# Redesigning a minibinder for glycine cleavage system H protein

The target is glycine cleavage system H protein from Aeriscardovia aeriphila.

Target sequence: MVNTPEHLHYTSAHAWLDRSTDPVVVGMTDYAQQQMGELVFIDLPSVGDEVVAGEQAAELESSKAVESFISPVSGTVAAVNSKLENQPELANRDPYGEGWLFKVNSTDADNPEPGLLDAQAYSELEQ

Starting binder sequence: SLEARIRAHYARYLSREQIEYLAESYAELIDELENGPAADPEANRAKIGAVKIRLAILRDLLQ

Co-folded model of the target and the binder:
């Protein structure tokens, strides 16, 4: 069973974005963490780094895969989830809560990227 | 460097048993990526390189 919260936005690269907050919050979807398996290392950006929508902003490593995390938003990194340094499995256990990856002071907060999907559209992509 | 961060993480947070398991898993993953079909060959080569770097670090930690 895959959870896809209605209040978030999503990308085809399996990122979620909480646009209701300032700074906006970014993470990997429940579907993506299920496909990755148990995470062993997450290489997060640093506070102050610039991220670009559609480009790699982080790296995800499990026993089964090493994958790029593609940012759903452009802007400056405002915060990173430091708990993931020693507990990367939080992204598996609570991908939409404690497993958040980083927060962004978005340059496009009022003009969302054309490729953002609501929960319905993202759920259809997972099929 | 990325390699230094990866090595520090493995050394700090993984047991020897976990390092052995991960090294075996990554060796298998490299074989799968090298011998399987790739929709994007350039991206596939980059992924193989990334896994090889990690495997080398894991094997060094086991010595």
């Amino acid at each position: 069973m895959v959870n896809t919260p209605e209040h978030l936005h999503y990308t085809s690269a399996h990122a979620w974005l909480d646009r209701s907050t300032d700074p906006v919050v970014v993470g990997m979807t429940d579907y993506a963490q299920q496909q990755m398996g148990e995470l062993v290392f997450i290489d997060l950006p640093s506070v102050g780094d610039e991220v670009v929508a559609g480009e790699q902003a982080a790296e995800l490593e499990s026993s089964k895969a090493v994958e790029s995390f593609i940012s759903p938003v452009s802007g400056t990194v405002a915060a990173v989830n430091s708990k993931l340094e020693n507990q990367p499995e939080l992204a598996n256990r609570d991908p939409y809560g404690e497993g958040w990856l980083f927060k962004v002071n978005s340059t496009d907060a009022d003009n969302p990227e054309p490729g953002l999907l609501d929960a319905q559209a993202y759920s259809e992509l997972e099929q | 460097s990325l390699e230094a961060r990866i090595r520090a993480h493995y050394a700090r947070y993984l047991s020897r048993e976990q390092i052995e398991y991960l090294a075996e898993s990554y060796a298998e993953l490299i074989d799968e990526l090298e011998n399987g079909p790739a929709a994007d060959p350039e991206a596939n080569r980059a992924k193989i390189g990334a896994v090889k770097i990690r495997l080398a670090i894991l094997r060094d930690l086991l010595q």

Every structure and binding outcome here comes from computational prediction, not from measurement.

1. The first variant is R12E+Y21F. Arg12, in the binder's first helix, only grazes the target's Glu85, and Tyr21, in the second, only grazes the target's Ser63. The pair is predicted to leave binding about the same, and the starting design remains the parent sequence. Neither Glu12 nor Phe21 makes a steady contact, which suggests that the old side chains contribute little in this design.

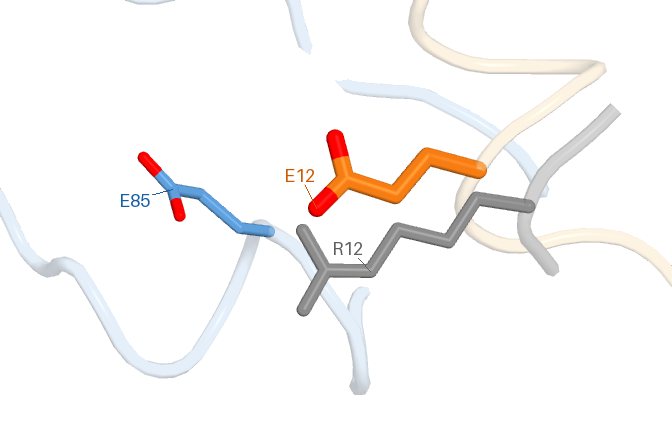
R12E near the target's Glu85, with the old side chain in gray, the new one in orange and target residues in blue. Only one of the repeated predictions is pictured each time, with dashes for its possible hydrogen bonds; only those that persist from model to model count as bonds in the text.

2. R54H changes the binder's third helix, where Arg54 forms salt bridges with the target's Glu59 and Glu61 and lies against Glu61 and Val66. The variant is a far poorer predicted binder and is dropped. No reliable binding arrangement emerges. Histidine is shorter than arginine and mostly uncharged, so it may be unable to hold the glutamates in this parent sequence.

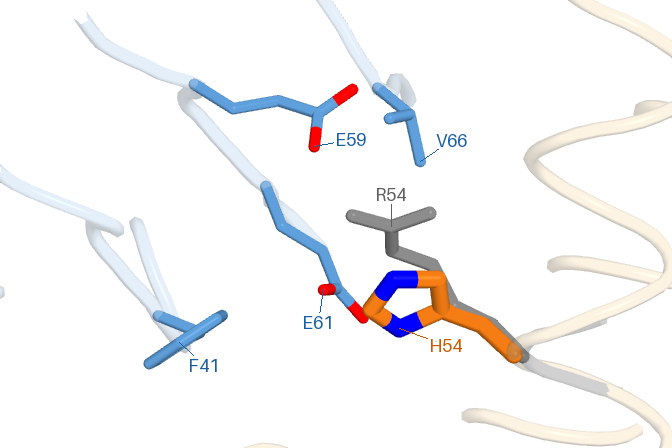
R54H laid onto the parent's pose, beside the target's Phe41, Glu59, Glu61 and Val66.

3. R12K+Y26L pairs a conservative swap near the target's Glu85 with a change in the second helix. There, Tyr26 hydrogen-bonds to the target's Glu61 and the backbone of Ser62, and rests against Glu61 and Ser63. Together the mutations are predicted to improve binding, and the variant becomes the parent sequence. Lys12 just brushes Glu85, and Leu26 has only faint contact with Glu61, Ser62 and Ser63. However, the binder's Ser25 now meets the target's Ser63, and its Leu29 meets Lys64 and Ala65. Removing the bulky tyrosine may let the helix settle closer, though neither mutation can be credited alone.

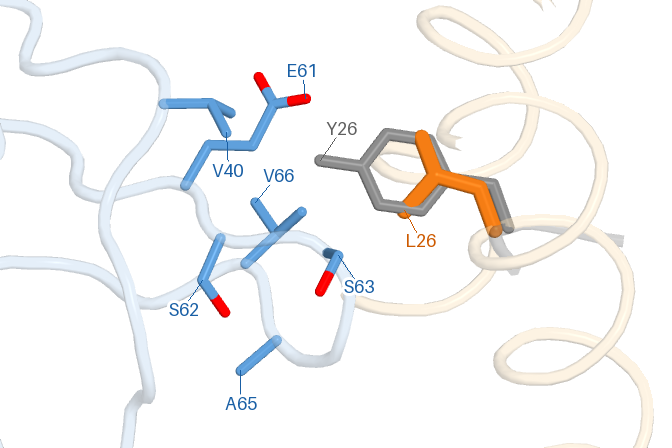
Y26L among the target's Val40, Glu61, Ser62, Ser63, Ala65 and Val66.

4. V51R+R54F alters neighboring turns of the third helix. Val51 sits against the target's Val66, while Arg54 touches that valine and pairs with Glu59 and Glu61. This combination is predicted to impair binding severely and is discarded. The binder cannot be placed with any certainty. Phenylalanine offers the glutamates no hydrogen bond donor, and arginine at 51 puts a long, charged chain at a hydrophobic contact, so either could be responsible.

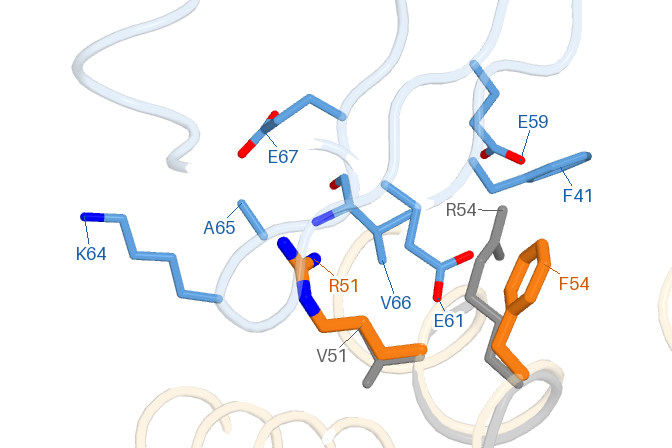
V51R+R54F laid onto the parent's pose, with the target's Glu59, Glu61, Val66 and nearby residues.

5. R54H is now made in the parent sequence carrying Lys12 and Leu26, where Arg54 still bridges to the target's Glu59 and Glu61. The result is a much poorer predicted binder, so arginine stays. Again the complex has no dependable pose. With leucine at 26, the binder has already given up a polar partner for Glu61 and may rely heavily on the arginine.

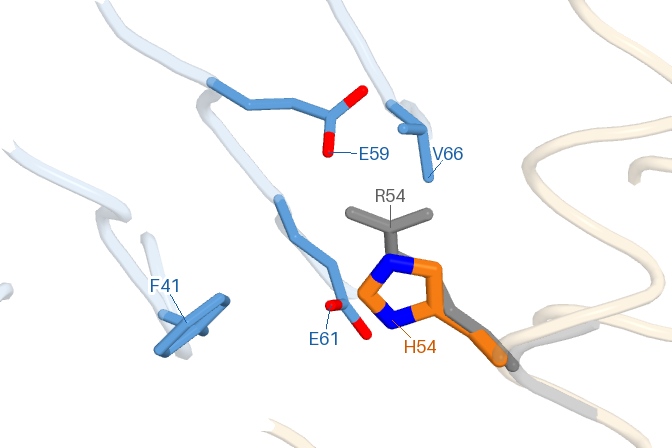
R54H laid onto the Leu26 parent's pose, near the target's Phe41, Glu59, Glu61 and Val66.

6. Y10E replaces a tyrosine in the first helix that lies against the target's Glu61 and hydrogen-bonds to it. The mutation is predicted to impair binding greatly and is not kept. The model finds no convincing way to dock this variant. A likely cause is that it removes both ring and donor while bringing a negative charge up to an acidic side chain.

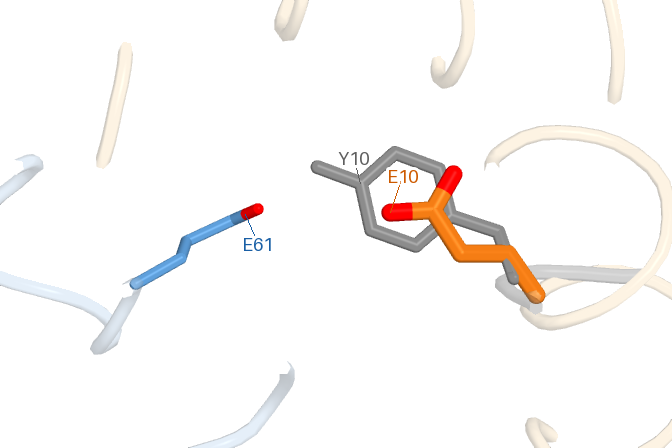
Y10E laid onto the parent's pose, next to the target's Glu61.

7. L22N changes a leucine in the second helix that rests on the target's Ser63. This variant is a far poorer predicted binder, and the parent sequence stands. Asn22 still touches Ser63, and the binder's Ser25 trades its packing there for a backbone hydrogen bond. Meanwhile, the binder's Tyr13 stops packing against the target's Glu85, and its Leu29 loses Lys64. Leucine's nonpolar shape may help seat the surrounding side chains.

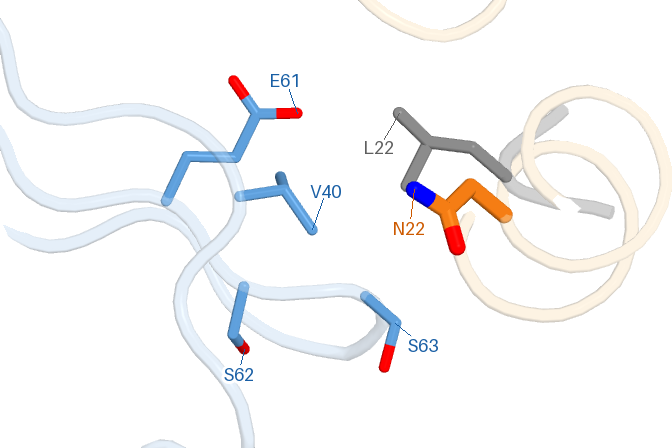
L22N beside the target's Val40, Glu61, Ser62 and Ser63.

8. Y13L sits in the first helix, where Tyr13 lies across the target's Glu85 and Asn86 and hydrogen-bonds to Glu85. It is predicted to impair binding and is set aside. Leu13 keeps only the contact with Asn86. Being shorter and lacking a hydroxyl, it probably cannot cover this polar helical patch as tyrosine does.

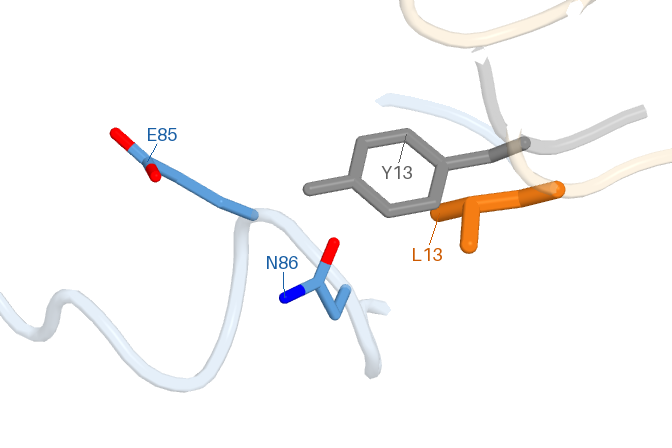
Y13L next to the target's Glu85 and Asn86.

9. L26H returns to the second helix, where Leu26 only skims the target's Glu61, Ser62 and Ser63. The variant is a far better predicted binder and takes over as the parent sequence. His26 hydrogen-bonds to Glu61 and fits against Glu61 and Ser63, with no contacts lost elsewhere. Histidine seems to restore the polar ring that tyrosine provided, in a size better suited to the space.

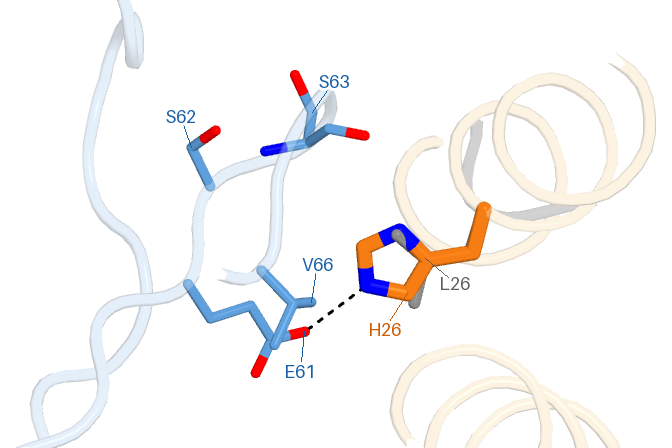
L26H with the target's Glu61, Ser62, Ser63 and Val66.

10. L22H puts a histidine one turn away, replacing a leucine that now touches the target's Val40 as well as Ser63. It is predicted to impair binding sharply, so Leu22 is retained. His22 keeps those contacts, reaches Glu61 and hydrogen-bonds to it. The added contacts do not explain the loss, although a polar ring may be costly to bury beside Val40.

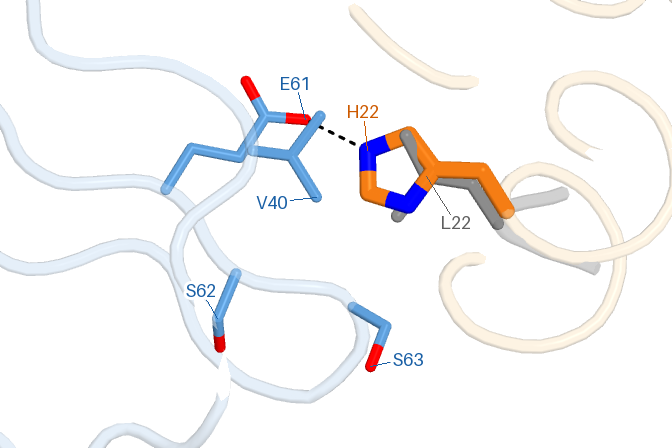
L22H among the target's Val40, Glu61, Ser62 and Ser63.

11. A50V enlarges a third-helix residue that makes only glancing contact with the target's Val66. Predicted binding is much poorer, and the mutation is dropped. Val50 does nestle against Val66, but the binder's Leu29 loses touch with the target's Lys64. That exchange alone hardly accounts for so large a decline. The branched side chain may crowd the interface, and valine also favors a helix less than alanine does.

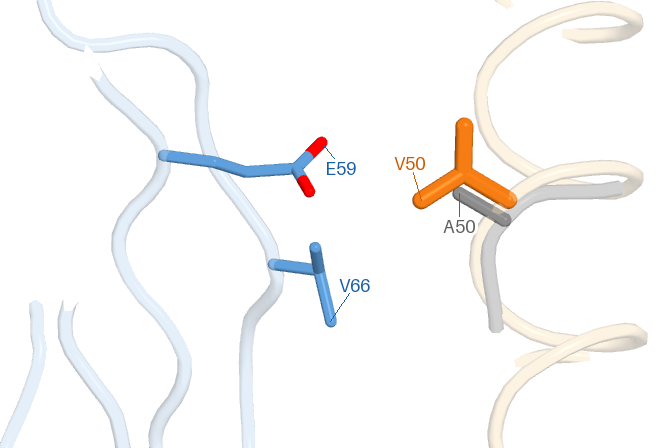
A50V near the target's Glu59 and Val66.

12. L22K+R54L adds a positive charge to the second helix and removes one from the third. Leu22 contacts the target's Val40 and Ser63, and Arg54 holds Glu59 and Glu61 through salt bridges. The variant is a far poorer predicted binder and is not carried forward. It docks in a different pose, with Lys22 forming salt bridges to the target's Asp43, Glu59 and Glu61, and Leu54 resting on Glu61. Moving the charge may pull the binder out of its original fit, but the mutations' effects cannot be separated here.

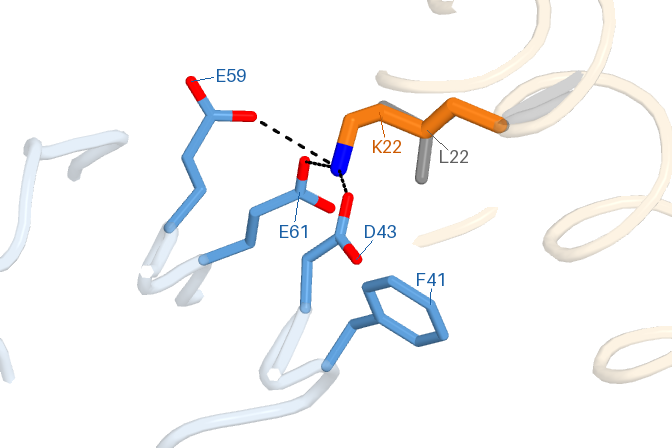
L22K with the old binder laid onto the new pose, near the target's Phe41, Asp43, Glu59 and Glu61.

13. A50N+R54A changes both the alanine that brushes the target's Val66 and the arginine that pairs with Glu59 and Glu61. The pair is predicted to impair binding heavily, leaving the parent sequence as it is. No trustworthy pose is found. Alanine at 54 leaves the glutamates without a partner there, and asparagine adds polar bulk near Val66, so both may contribute.

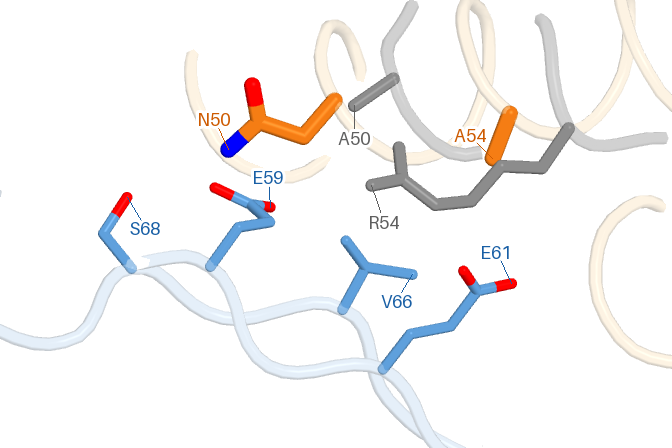
A50N+R54A with the target's Glu59, Glu61, Val66 and Ser68.

14. L22F puts a larger hydrophobic side chain where the binder's Leu22 meets the target's Val40 and Ser63. It yields a much poorer predicted binder and is discarded. Phe22 touches the same residues, so the contacts offer no explanation. Taken with the asparagine and histidine variants, it suggests that leucine's size and shape matter as well as its hydrophobicity.

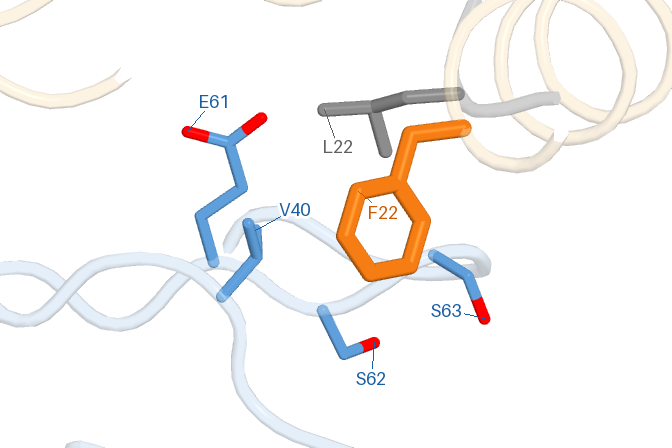
L22F beside the target's Val40, Glu61, Ser62 and Ser63.

15. R54M exchanges the arginine that lies against the target's Val66 and bridges to Glu59 and Glu61 for another long, flexible residue. The mutation is predicted to impair binding severely, and Arg54 stays. The binder's placement becomes uncertain. Methionine can mimic arginine's hydrocarbon stem but cannot donate hydrogen bonds, which points to a need for polar contact with the glutamates.

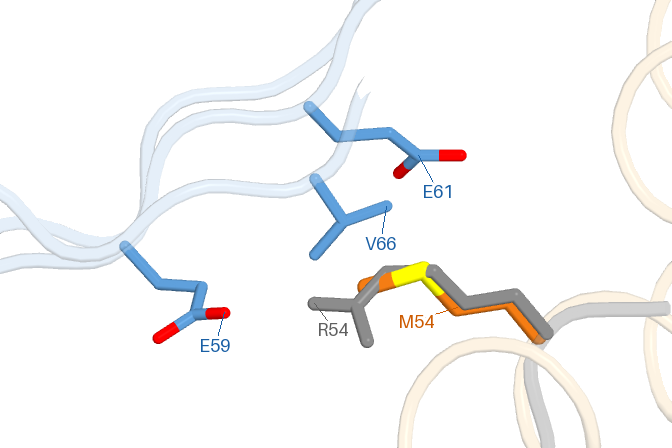
R54M laid onto the parent's pose, near the target's Glu59, Glu61 and Val66.

16. R54H is made in the parent sequence carrying His26, once more replacing the arginine that pairs with the target's Glu59 and Glu61. It is predicted to improve binding, and this variant becomes the parent sequence. His54 hydrogen-bonds to both glutamates and lies against Glu61 and Val66. The binder's Arg5 gains packing against the target's Asp43, while its Leu29 leaves Lys64 and Ala65. Only position 26 distinguishes this variant from variant 5, so the effect of His54 depends on that residue. His26 may anchor the binder at Glu61 in a way that brings the shorter side chain within reach, which Tyr26 and Leu26 apparently do not.

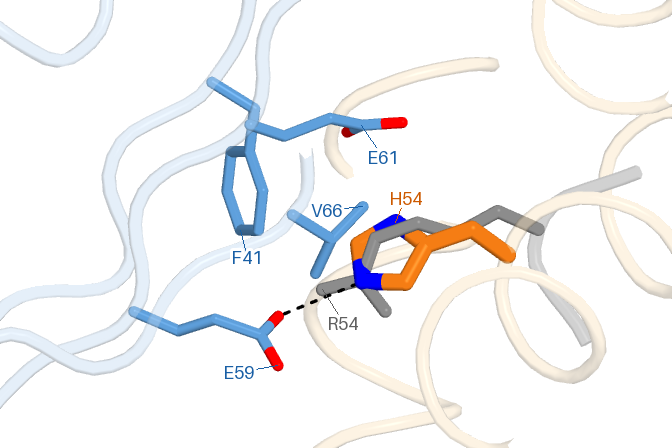
R54H in the His26 parent, with the target's Phe41, Glu59, Glu61 and Val66.

17. A4D changes an alanine in the first helix that has no steady contact with the target. Predicted binding is essentially unchanged, and the parent sequence is kept. Asp4 makes no steady contact either, and the neighboring Arg5 loses its packing against the target's Asp43 while retaining the salt bridge. Position 4 probably tolerates the charge because it lies outside the interface.

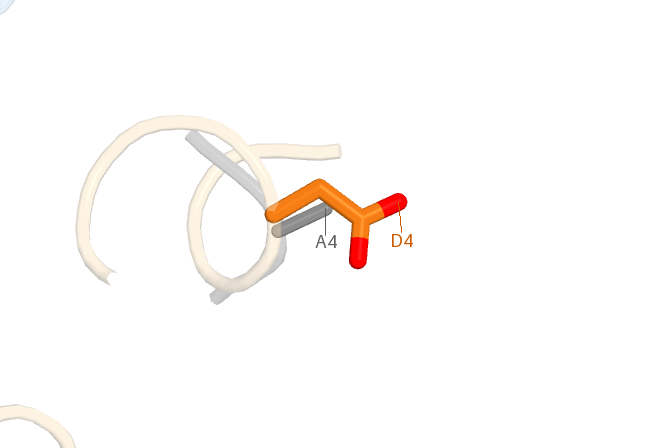
A4D, with no target residue close enough to be drawn.

18. R5K+K12F alters two basic residues in the first helix. Arg5 lies against the target's Asp43 and forms a salt bridge with it, and Lys12 by now has a salt bridge to the target's Glu85. The variant is a far poorer predicted binder and is dropped. Lys5 keeps the bridge and hydrogen-bonds to the backbone of the target's Leu44, but loses the packing, while Phe12 has no steady contact. Losing the charge pair with Glu85 is a plausible cause, though a role for Lys5 cannot be excluded.

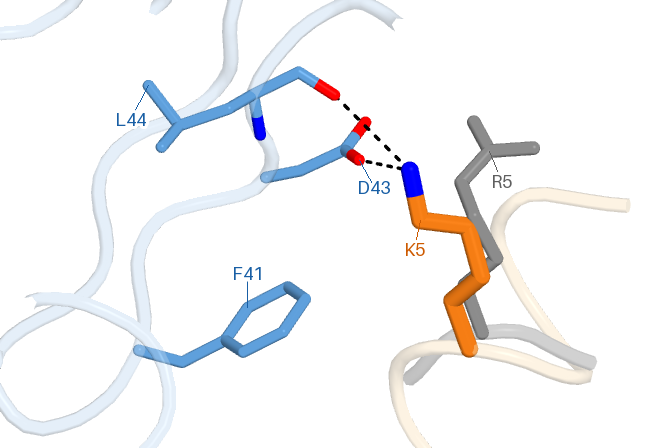
R5K near the target's Phe41, Asp43 and Leu44.

The best design overall is variant 16, which differs from the start by R12K+Y26H+R54H. It is a far better predicted binder than the starting design, and its interface is modelled with confidence.

Final binder sequence: SLEARIRAHYAKYLSREQIEYLAESHAELIDELENGPAADPEANRAKIGAVKIHLAILRDLLQ

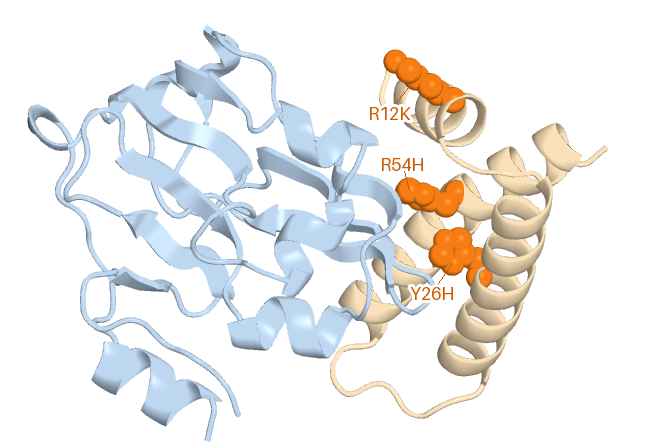
The final complex, with the target in pale blue, the binder in pale orange and the side chains that differ from the start as orange spheres.

The predictions favor a binder that surrounds the target's Glu61 with hydrogen bond donors, here Tyr10, His26 and His54, with His54 also reaching Glu59. Position 54 does well with arginine, and better with histidine only when His26 is present. Every variant with a nonpolar residue at 54 is a much poorer predicted binder, as is the one with glutamate at 10.

Around this center, the modelled interface uses closely fitted nonpolar side chains: the binder's Leu22 against the target's Val40 and Ser63, Ile6 against Phe41, and Val51 against Val66. The predictions favor keeping leucine at 22, even over a residue that adds a hydrogen bond, and keeping position 50 small.

At the edges, the binder's Arg5, Lys12 and Lys47 pair with the target's Asp43, Glu85 and Glu67, and Tyr13 is preferred to leucine over Glu85 and Asn86. The binder's Leu2, His9 and Ser25 add contacts with Asp43, with Val40 and Phe41, and with Ser63, respectively, although these positions, like 6 and 47, are never varied. The changes to avoid, on these predictions, are negative charge facing Glu61, loss of a donor at 54, and extra bulk at 22 or 50.